# Nanobody variants against an Asp23/Gls24 family protein

The target is an Asp23/Gls24 family envelope stress response protein from Actinomycetes.

Target sequence: MNSSGEVIAAILAALDTIDGLRPANTLGTEPPAWWPWDARGFAVDLTPTRVEVRVTAAQLPLTPLLDKAGEAVRAALAGTPWSDARVRLVVTELDAAAFDGEGRVT

Starting nanobody, numbered sequentially along the chain: EVQLVESGGGLVQAGGSLRLSCAASGFTFEILFMDWYRQAPGKQRVVVASILETGSTAYSNSVKGRFTISRDNAKNTVYLQMNSLKPEDTAVYYCAAASYDIYGELIRYWGQGTQVTVSS

In silico complex, binder last:
């Protein structure tokens, strides 16, 4: 039995395995020290049929990163109420300072 | 039908400039981002620059400071301004776009490519 909070945590853990992507900061600021939830969860929207995750990319090219992240997120959803949900990874920001030379090719 | 059409390639002397254009048409879904790639003879295709729907951009280090990607949303067109060209920039340049289809699959579309040749 998986709650939405547990599923969001699993999605965030799946993203942590993907070098070059991180959850987008949708709050626009650091959460206060007293904040009791993982603020990265605001990057994840769950509906009965859809999982949308907003991400910041630190590597090019983008499509292989999104494919890999999508597979990891779908694996995290397996056996949950969201196992048949459509997964969308949306890049909302590029972290240009983190990109290295000669454009990574995957 | 989805189409990406590049133009603006050609022959240019080292130190010169070219501006590539890529007109996108036939998309029924939002384009997530657009890219320029290049492929030199005998080499694999590599990313040069990317631009998000929001206008945020990123570049490979080999072109950073010399190339600028931009977009005109009204024309659904992306550009690559290439300055301070070097012989090693000689390649076929490809426009690419990414969009999710109705099934939630991320699909990448490619243009036909345009040749850029930089002579010494």
């Amino acid at each position: 039995m998986n709650s939405s909070g547990e599923v969001i945590a699993a999605i965030l853990a799946a993203l942590d395995t993907i070098d070059g992507l991180r959850p987008a900061n949708t709050l626009g600021t650091e959460p206060p020290a007293w904040w009791p939830w993982d603020a990265r969860g605001f990057a994840v929207d769950l509906t009965p049929t859809r999982v949308e995750v907003r991400v910041t990319a630190a590597q090019l090219p983008l499509t292989p990163l999104l494919d890999k992240a999508g597979e990891a997120v779908r694996a995290a959803l397996a056996g949950t109420p969201w196992s048949d949900a459509r997964v969308r990874l949306v890049v909302t920001e590029l972290d240009a300072a983190a990109f290295d030379g000669e454009g990574r090719v995957t | 039908e989805v189409q990406l059409v590049e133009s603006g390639g050609g022959l240019v002397q080292a130190g010169g400039s070219l501006r590539l254009s890529c007109a996108a048409s036939g998309f029924t879904f939002e384009i997530l981002f657009m890219d320029w790639y290049r492929q030199a003879p005998g080499k694999q295709r590599v990313v040069v620059a990317s631009i998000l729907e929001t206008g945020s951009t990123a570049y490979s280090n080999s072109v950073k400071g010399r190339f600028t990607i931009s977009r005109d949303n009204a024309k659904n067109t992306v550009y690559l301004q290439m300055n301070s060209l070097k012989p090693e920039d000689t390649a076929v340049y490809y426009c690419a776009a990414a969009s999710y289809d109705i099934y939630g699959e991320l699909i990448r579309y490619w243009g036909q490519g345009t040749q850029v040749t930089v002579s010494s």

Every structure and every change in binding described here is computed, not measured.

1. Is G104D an upgrade? Yes, a large predicted upgrade. In the binder's CDR3 loop, G104 has no side chain and only grazes target V87. Aspartate forms salt bridges with target R50 and R88 and rests against R86. These strand residues make a positively charged patch, and supplying a negative partner probably explains the gain. This variant becomes the parent, the design on which further substitutions are made and judged.

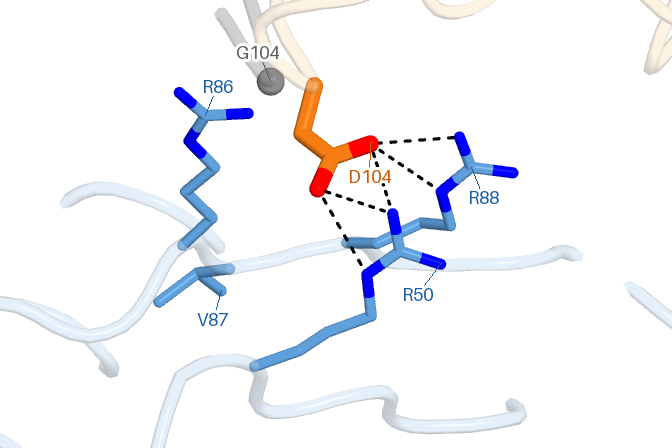
G104D near target R50, R86, V87 and R88, with the old residue in gray, the new side chain in orange and the target's residues in blue. Only one of the repeated predictions is pictured each time, with dashes for its possible hydrogen bonds; only those that persist from model to model count as bonds in the text.

2. Are F33R and D101N worth making together? Probably not; binding is predicted to fall sharply. In the parent, F33 of CDR1 lies against target helix residues L62 and L66, while D101 of CDR3 hardly reaches target R88. The variant cannot be placed reliably on the target. Putting a charge against two leucines is a plausible cause, though the pair does not isolate it.

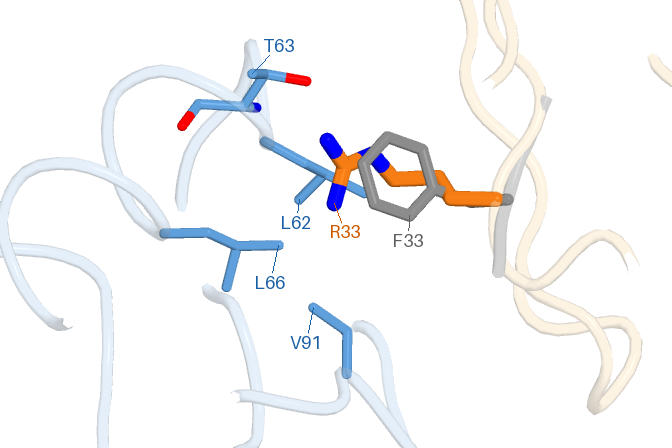
F33R near target L62, T63, L66 and V91, with the variant laid onto the parent's pose.

3. Which direction does binding move with L52I and A58I? Downward, in the prediction. Both CDR2 positions keep their partners: target V91 through L94 for residue 52, and target L60, L94 and F99 for residue 58. Elsewhere, binder F33 and S56 gain packing, but binder Y37 loses target P61 and binder S50 loses target L60. Isoleucine branches close to the backbone, so the trouble may be shape, even with the hydrophobic character preserved.

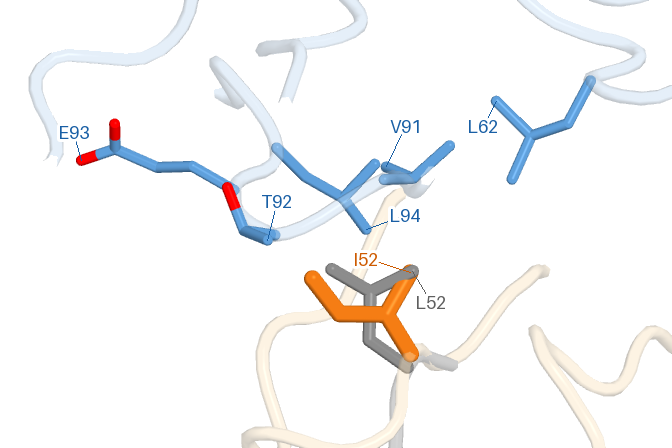
L52I beside target L62, V91, T92, E93 and L94.

4. Is L32I with Y100E an upgrade? No, a large predicted downgrade. L32 in CDR1 only skims target L89 and V90, but Y100 in CDR3 lies against target R88 and L89 and hydrogen bonds to the L89 backbone. No dependable binding arrangement emerges for the variant. Losing the tyrosine is the likelier cause, although both changed at once. A nearby arginine is no guarantee that an acidic residue will help.

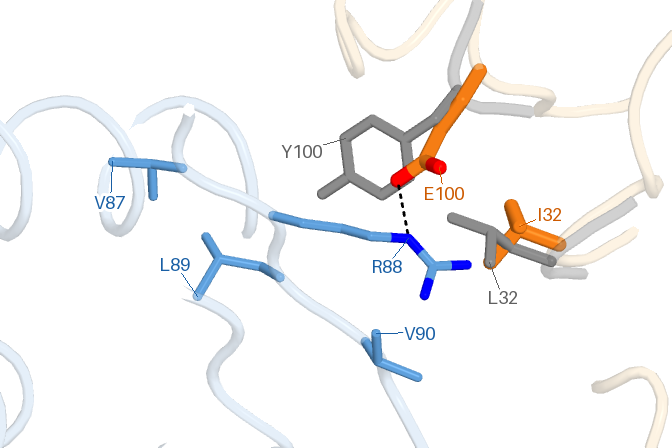
Y100E and L32I alongside target V87, R88, L89 and V90.

5. How about D104Y with L106I: worth it? Probably not; a steep fall in binding is predicted. Tyrosine at CDR3 position 104 still touches target R86 and R88, but the salt bridges to target R50 and R88 are gone. Binder I106 meets target L66 as leucine did, and the binder's overall placement shifts. The result fits a need for negative charge at 104, though L106I may share the blame.

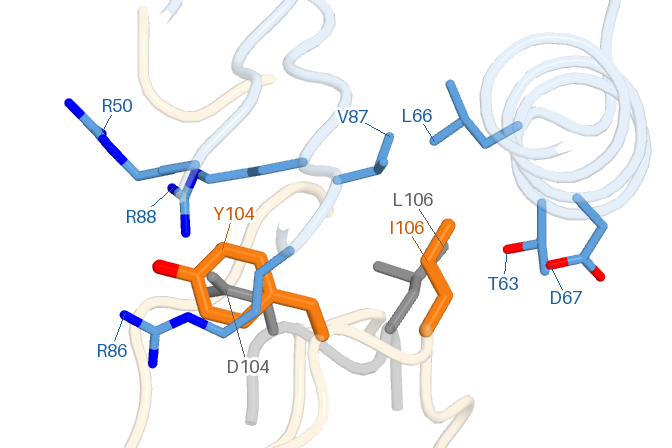
D104Y and L106I with target R50, T63, L66, R86 and R88.

6. Which way does binding move with S50Y and L106I? Far downward, as modelled. The small S50 in CDR2 touches target L60, whereas tyrosine also reaches L62, L94 and F99. In CDR3, I106 adds target T63 to the existing L66 contact. But the binder shifts, picking up contacts near the target's C-terminus while its F33, Y37 and V47 lose target L66, P61 and L60, respectively. The larger ring may be wedging the surfaces out of register, though L106I could also contribute.

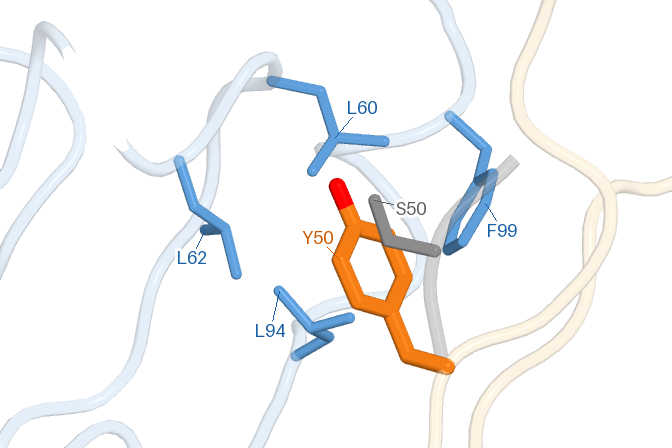
S50Y among target L60, L62, L94 and F99.

7. Is I102Q an upgrade? No, more of a sidegrade in the prediction. I102 in CDR3 has a backbone hydrogen bond with target R86, while glutamine makes no consistent contact with the target. Neither that bond nor the hydrophobic side chain seems to contribute much. The parent still carries G104D alone.

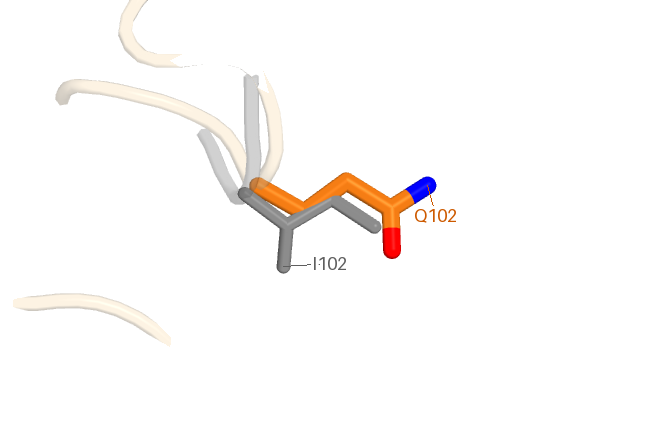
I102Q, with no target residue close enough to be drawn.

8. Is S56V worth making? Probably not; binding is predicted to fall. S56 in CDR2 hydrogen bonds to the backbone of target L94. Valine has no hydroxyl and simply rests against that leucine, and binder A58 loses its own contact with it. A polar side chain may suit this accessible stretch of target backbone better than a branched, greasy one.

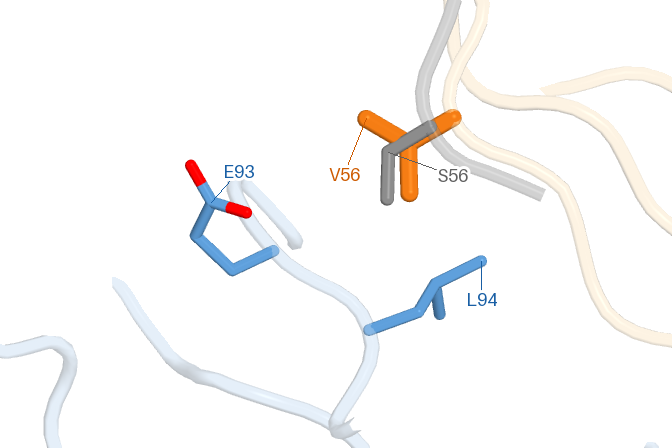
S56V next to target E93 and L94.

9. Which direction does binding move with S56N? Nowhere; the prediction stays about flat. Asparagine keeps serine's hydrogen bond to the target L94 backbone and adds packing against the same residue, while binder Y37 loses target P61 and binder A58 loses target L94. That last loss also occurs with valine, so the difference between the two more likely lies in the side chain at 56 itself. The parent keeps serine.

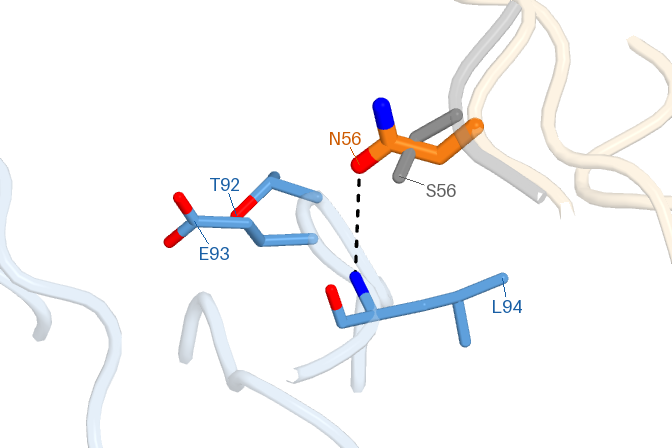
S56N next to target T92, E93 and L94.

10. Is A58W with Y103D an upgrade? No, it is computed to be a large downgrade. A58 in CDR2 nestles against target L60, L94 and F99. Tryptophan trades L94 for A96, and although binder S56 gains a hydrogen bond to target E93, the binder's framework residues Y37 and V47 both lose target P61. In CDR3, Y103 only brushes target R86, and aspartate finds no lasting partner. Excess bulk at 58 is a reasonable suspect, but Y103D cannot be cleared.

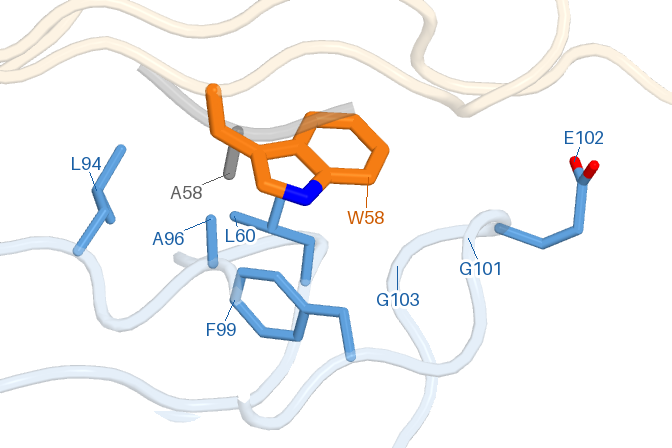
A58W with nearby target residues including L60, L94, A96 and F99.

11. Would S50R and L52R be worth it? Probably not; predicted binding drops steeply. In the parent, these CDR2 residues meet a largely hydrophobic surface, with S50 on target L60 and L52 along target V91 through L94. With two arginines, the binder has no trustworthy placement from which to read contacts. Long, charged side chains are probably hard to bury here, even with the acidic target E93 nearby.

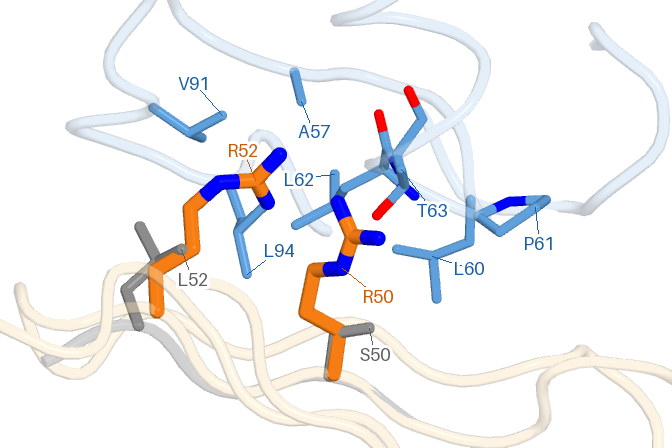
S50R and L52R near target L60, P61, L62, V91 and L94, with the variant laid onto the parent's pose.

12. Where does binding go with S56M and L106N? Sharply downward, by prediction. Methionine in CDR2 exchanges serine's hydrogen bond for packing against target E93 and L94. Asparagine in CDR3 gives up leucine's contact with target L66 and hydrogen bonds to the target L89 backbone. Binder E105 gains a salt bridge with target R74, but binder A58 and Y100 lose packing against target L94 and L89, respectively. The new polar contacts apparently do not repay the losses, and either substitution could be responsible.

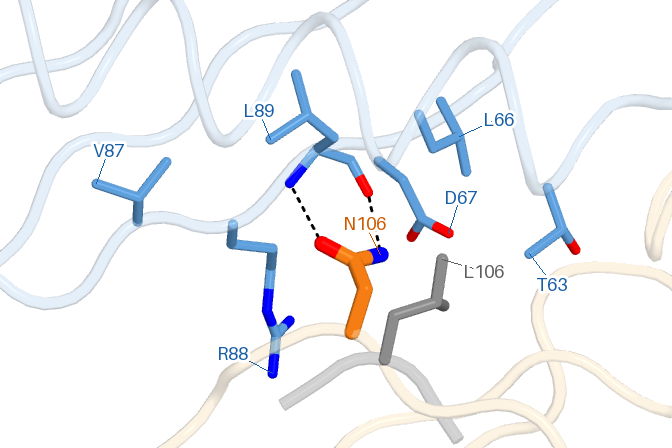
L106N with target T63, L66, D67, V87, R88 and L89.

13. Is F33I with S56G an upgrade? No, a large downgrade is expected. Isoleucine in CDR1 keeps target L62 but misses L66, both of which the phenylalanine ring reaches. Glycine in CDR2 loses the hydrogen bond to target L94 and scarcely meets it. Binder S50 and A58 also let go of target L60 and L94, respectively. Both substitutions remove material from the interface, and the thinner coverage probably accounts for the drop.

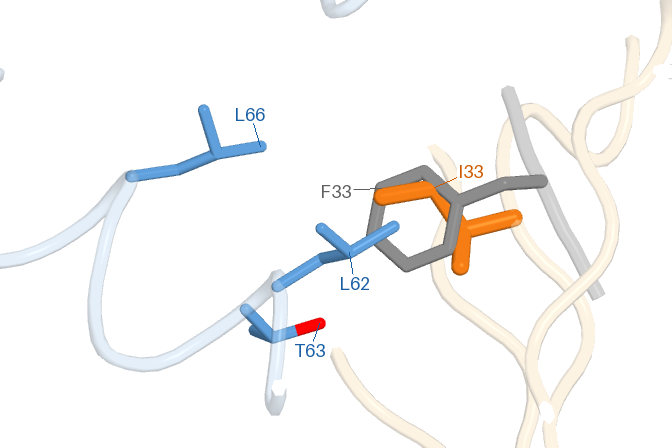
F33I facing target L62, T63 and L66.

14. Are T57A and R108Q worth making? Probably, yes. A gain in binding is predicted. T57 in CDR2 lightly touches target L94 and A96, and alanine grazes only L94. In CDR3, glutamine keeps arginine's hydrogen bond to target T63 and also packs against it. Binder F33 gains target T63 too, while binder A58 loses target L94. A shorter, neutral residue at 108 may settle more snugly on the helix, but the credit belongs to the pair. Both join G104D in the new parent.

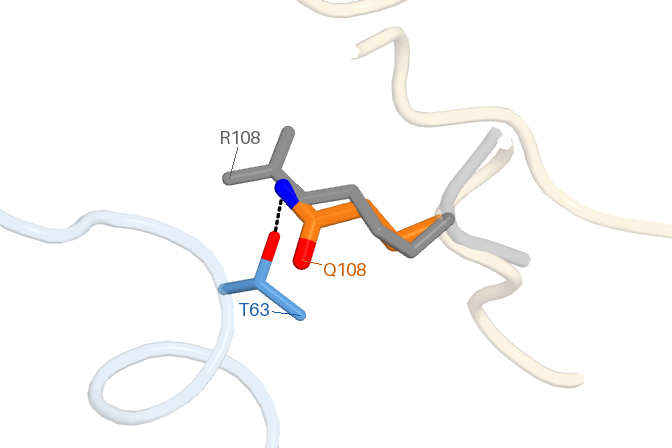
R108Q beside target T63.

15. Which direction does binding move with L32E? Nowhere much; it is predicted to stay level with the new parent. Leucine at this CDR1 position just skims target L89 and V90, and glutamate just skims R88 and V90, forming no salt bridge. The position seems too peripheral for the charge to matter, and the substitution is not kept.

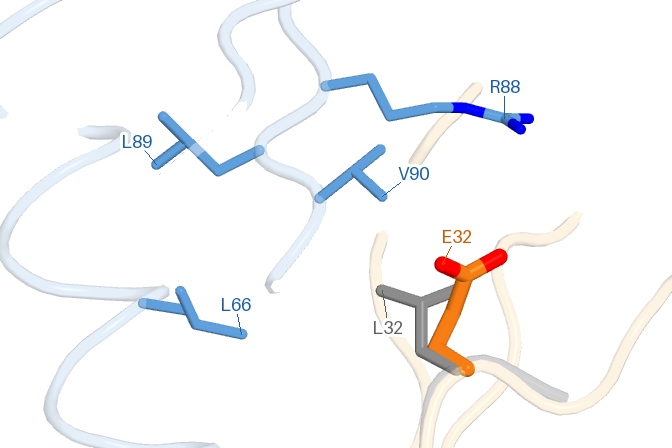
L32E near target L66, R88, L89 and V90.

16. Is S56N with I102Y an upgrade? No, a predicted sidegrade. In the current parent, S56 of CDR2 only grazes target L94, and I102 of CDR3 has no stable partner. Asparagine packs against target L94 and hydrogen bonds to its backbone, while binder Y102 has a backbone hydrogen bond with target R86. The extra contacts bring no evident benefit, which suggests that valine's earlier cost at 56 involves more than a missing hydrogen bond. The parent is unchanged.

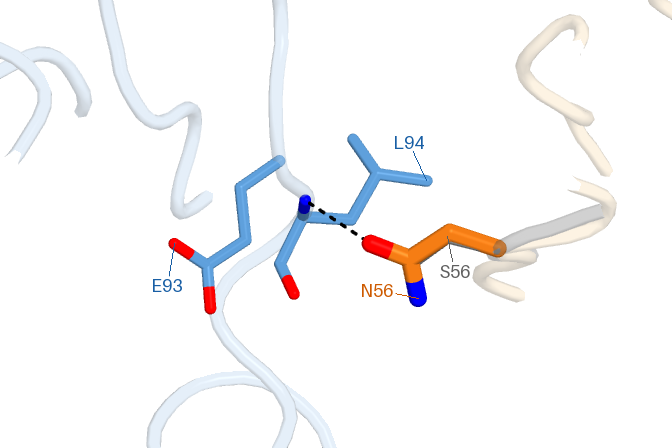
S56N beside target E93 and L94.

17. What about S50W: worth it? Probably not; binding is predicted to fall a long way. Serine in CDR2 fits against target L60, but with tryptophan no convincing complex is modelled. This single substitution ties the loss to binder position 50. Together with the paired variants carrying tyrosine or arginine there, it suggests room for only a small side chain.

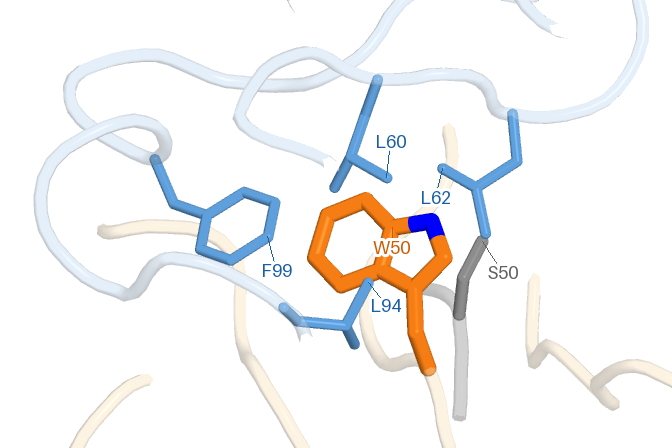
S50W among target L60, L62, L94 and F99.

18. Which way does binding move with L52F and Y59F? Steeply downward, according to the prediction. L52 in CDR2 follows target V91, T92, E93 and L94. Phenylalanine keeps V91 and L94 and reaches L62, but leaves T92 and E93. Binder residue 59 makes only glancing contact with target L60 in either form. A rigid ring fitting poorly at 52 is the more visible explanation, though an effect of the lost hydroxyl at 59 cannot be excluded.

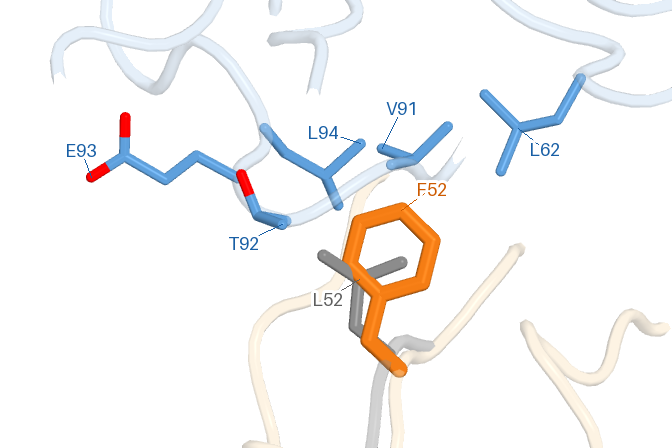
L52F beside target L62, V91, T92, E93 and L94.

The best design overall is variant 14, carrying G104D, T57A and R108Q. It is predicted to bind far better than the starting nanobody, and its interface is modelled with confidence.

Final sequence: EVQLVESGGGLVQAGGSLRLSCAASGFTFEILFMDWYRQAPGKQRVVVASILETGSAAYSNSVKGRFTISRDNAKNTVYLQMNSLKPEDTAVYYCAAASYDIYDELIQYWGQGTQVTVSS

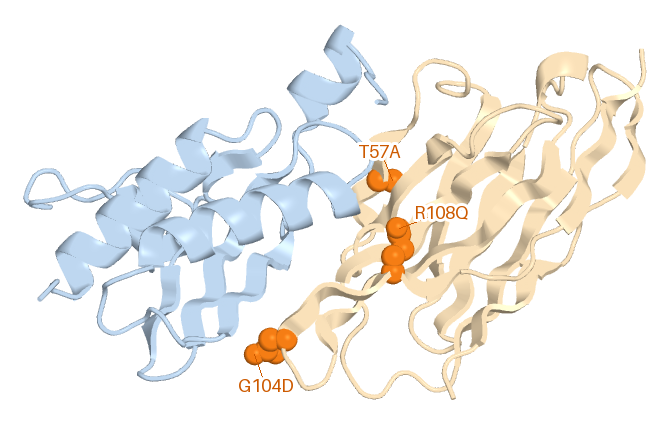
The whole final complex, with the target in pale blue, the binder in pale orange and the side chains that differ from the start as orange spheres.

So what does this target want from a binder? Most clearly, the predictions favor aspartate at binder position 104, pairing with target R50 and R88. Beside it, they favor keeping Y100, which covers target R88 and L89 and bonds to the strand's backbone. Against the target helix at L62, T63 and L66, the preferred binder has an aromatic F33, a hydrophobic L106 and a neutral, hydrogen-bonding Q108, the last supported only in combination with A57.

On the hydrophobic surface around target L60, L94 and F99, the predictions favor small residues at binder positions 50 and 58, with leucine at 52 lying along target V91 through L94. The binder's framework completes the interface: Y37 and V47 rest on target P61, and K64 hydrogen bonds to the backbone of target F99. Binder position 56 accepts serine or asparagine, while 32 and 102 appear more forgiving.

The predictions argue against bulk at binder position 50 and valine at 56. With less certainty, since the evidence comes from paired substitutions, they also discourage enlarging 58, putting arginine against the hydrophobic patches, or replacing binder F33, L52, Y100 or L106. Extra contacts alone are a poor guide, because several variants gain some, lose others and are predicted to bind less well.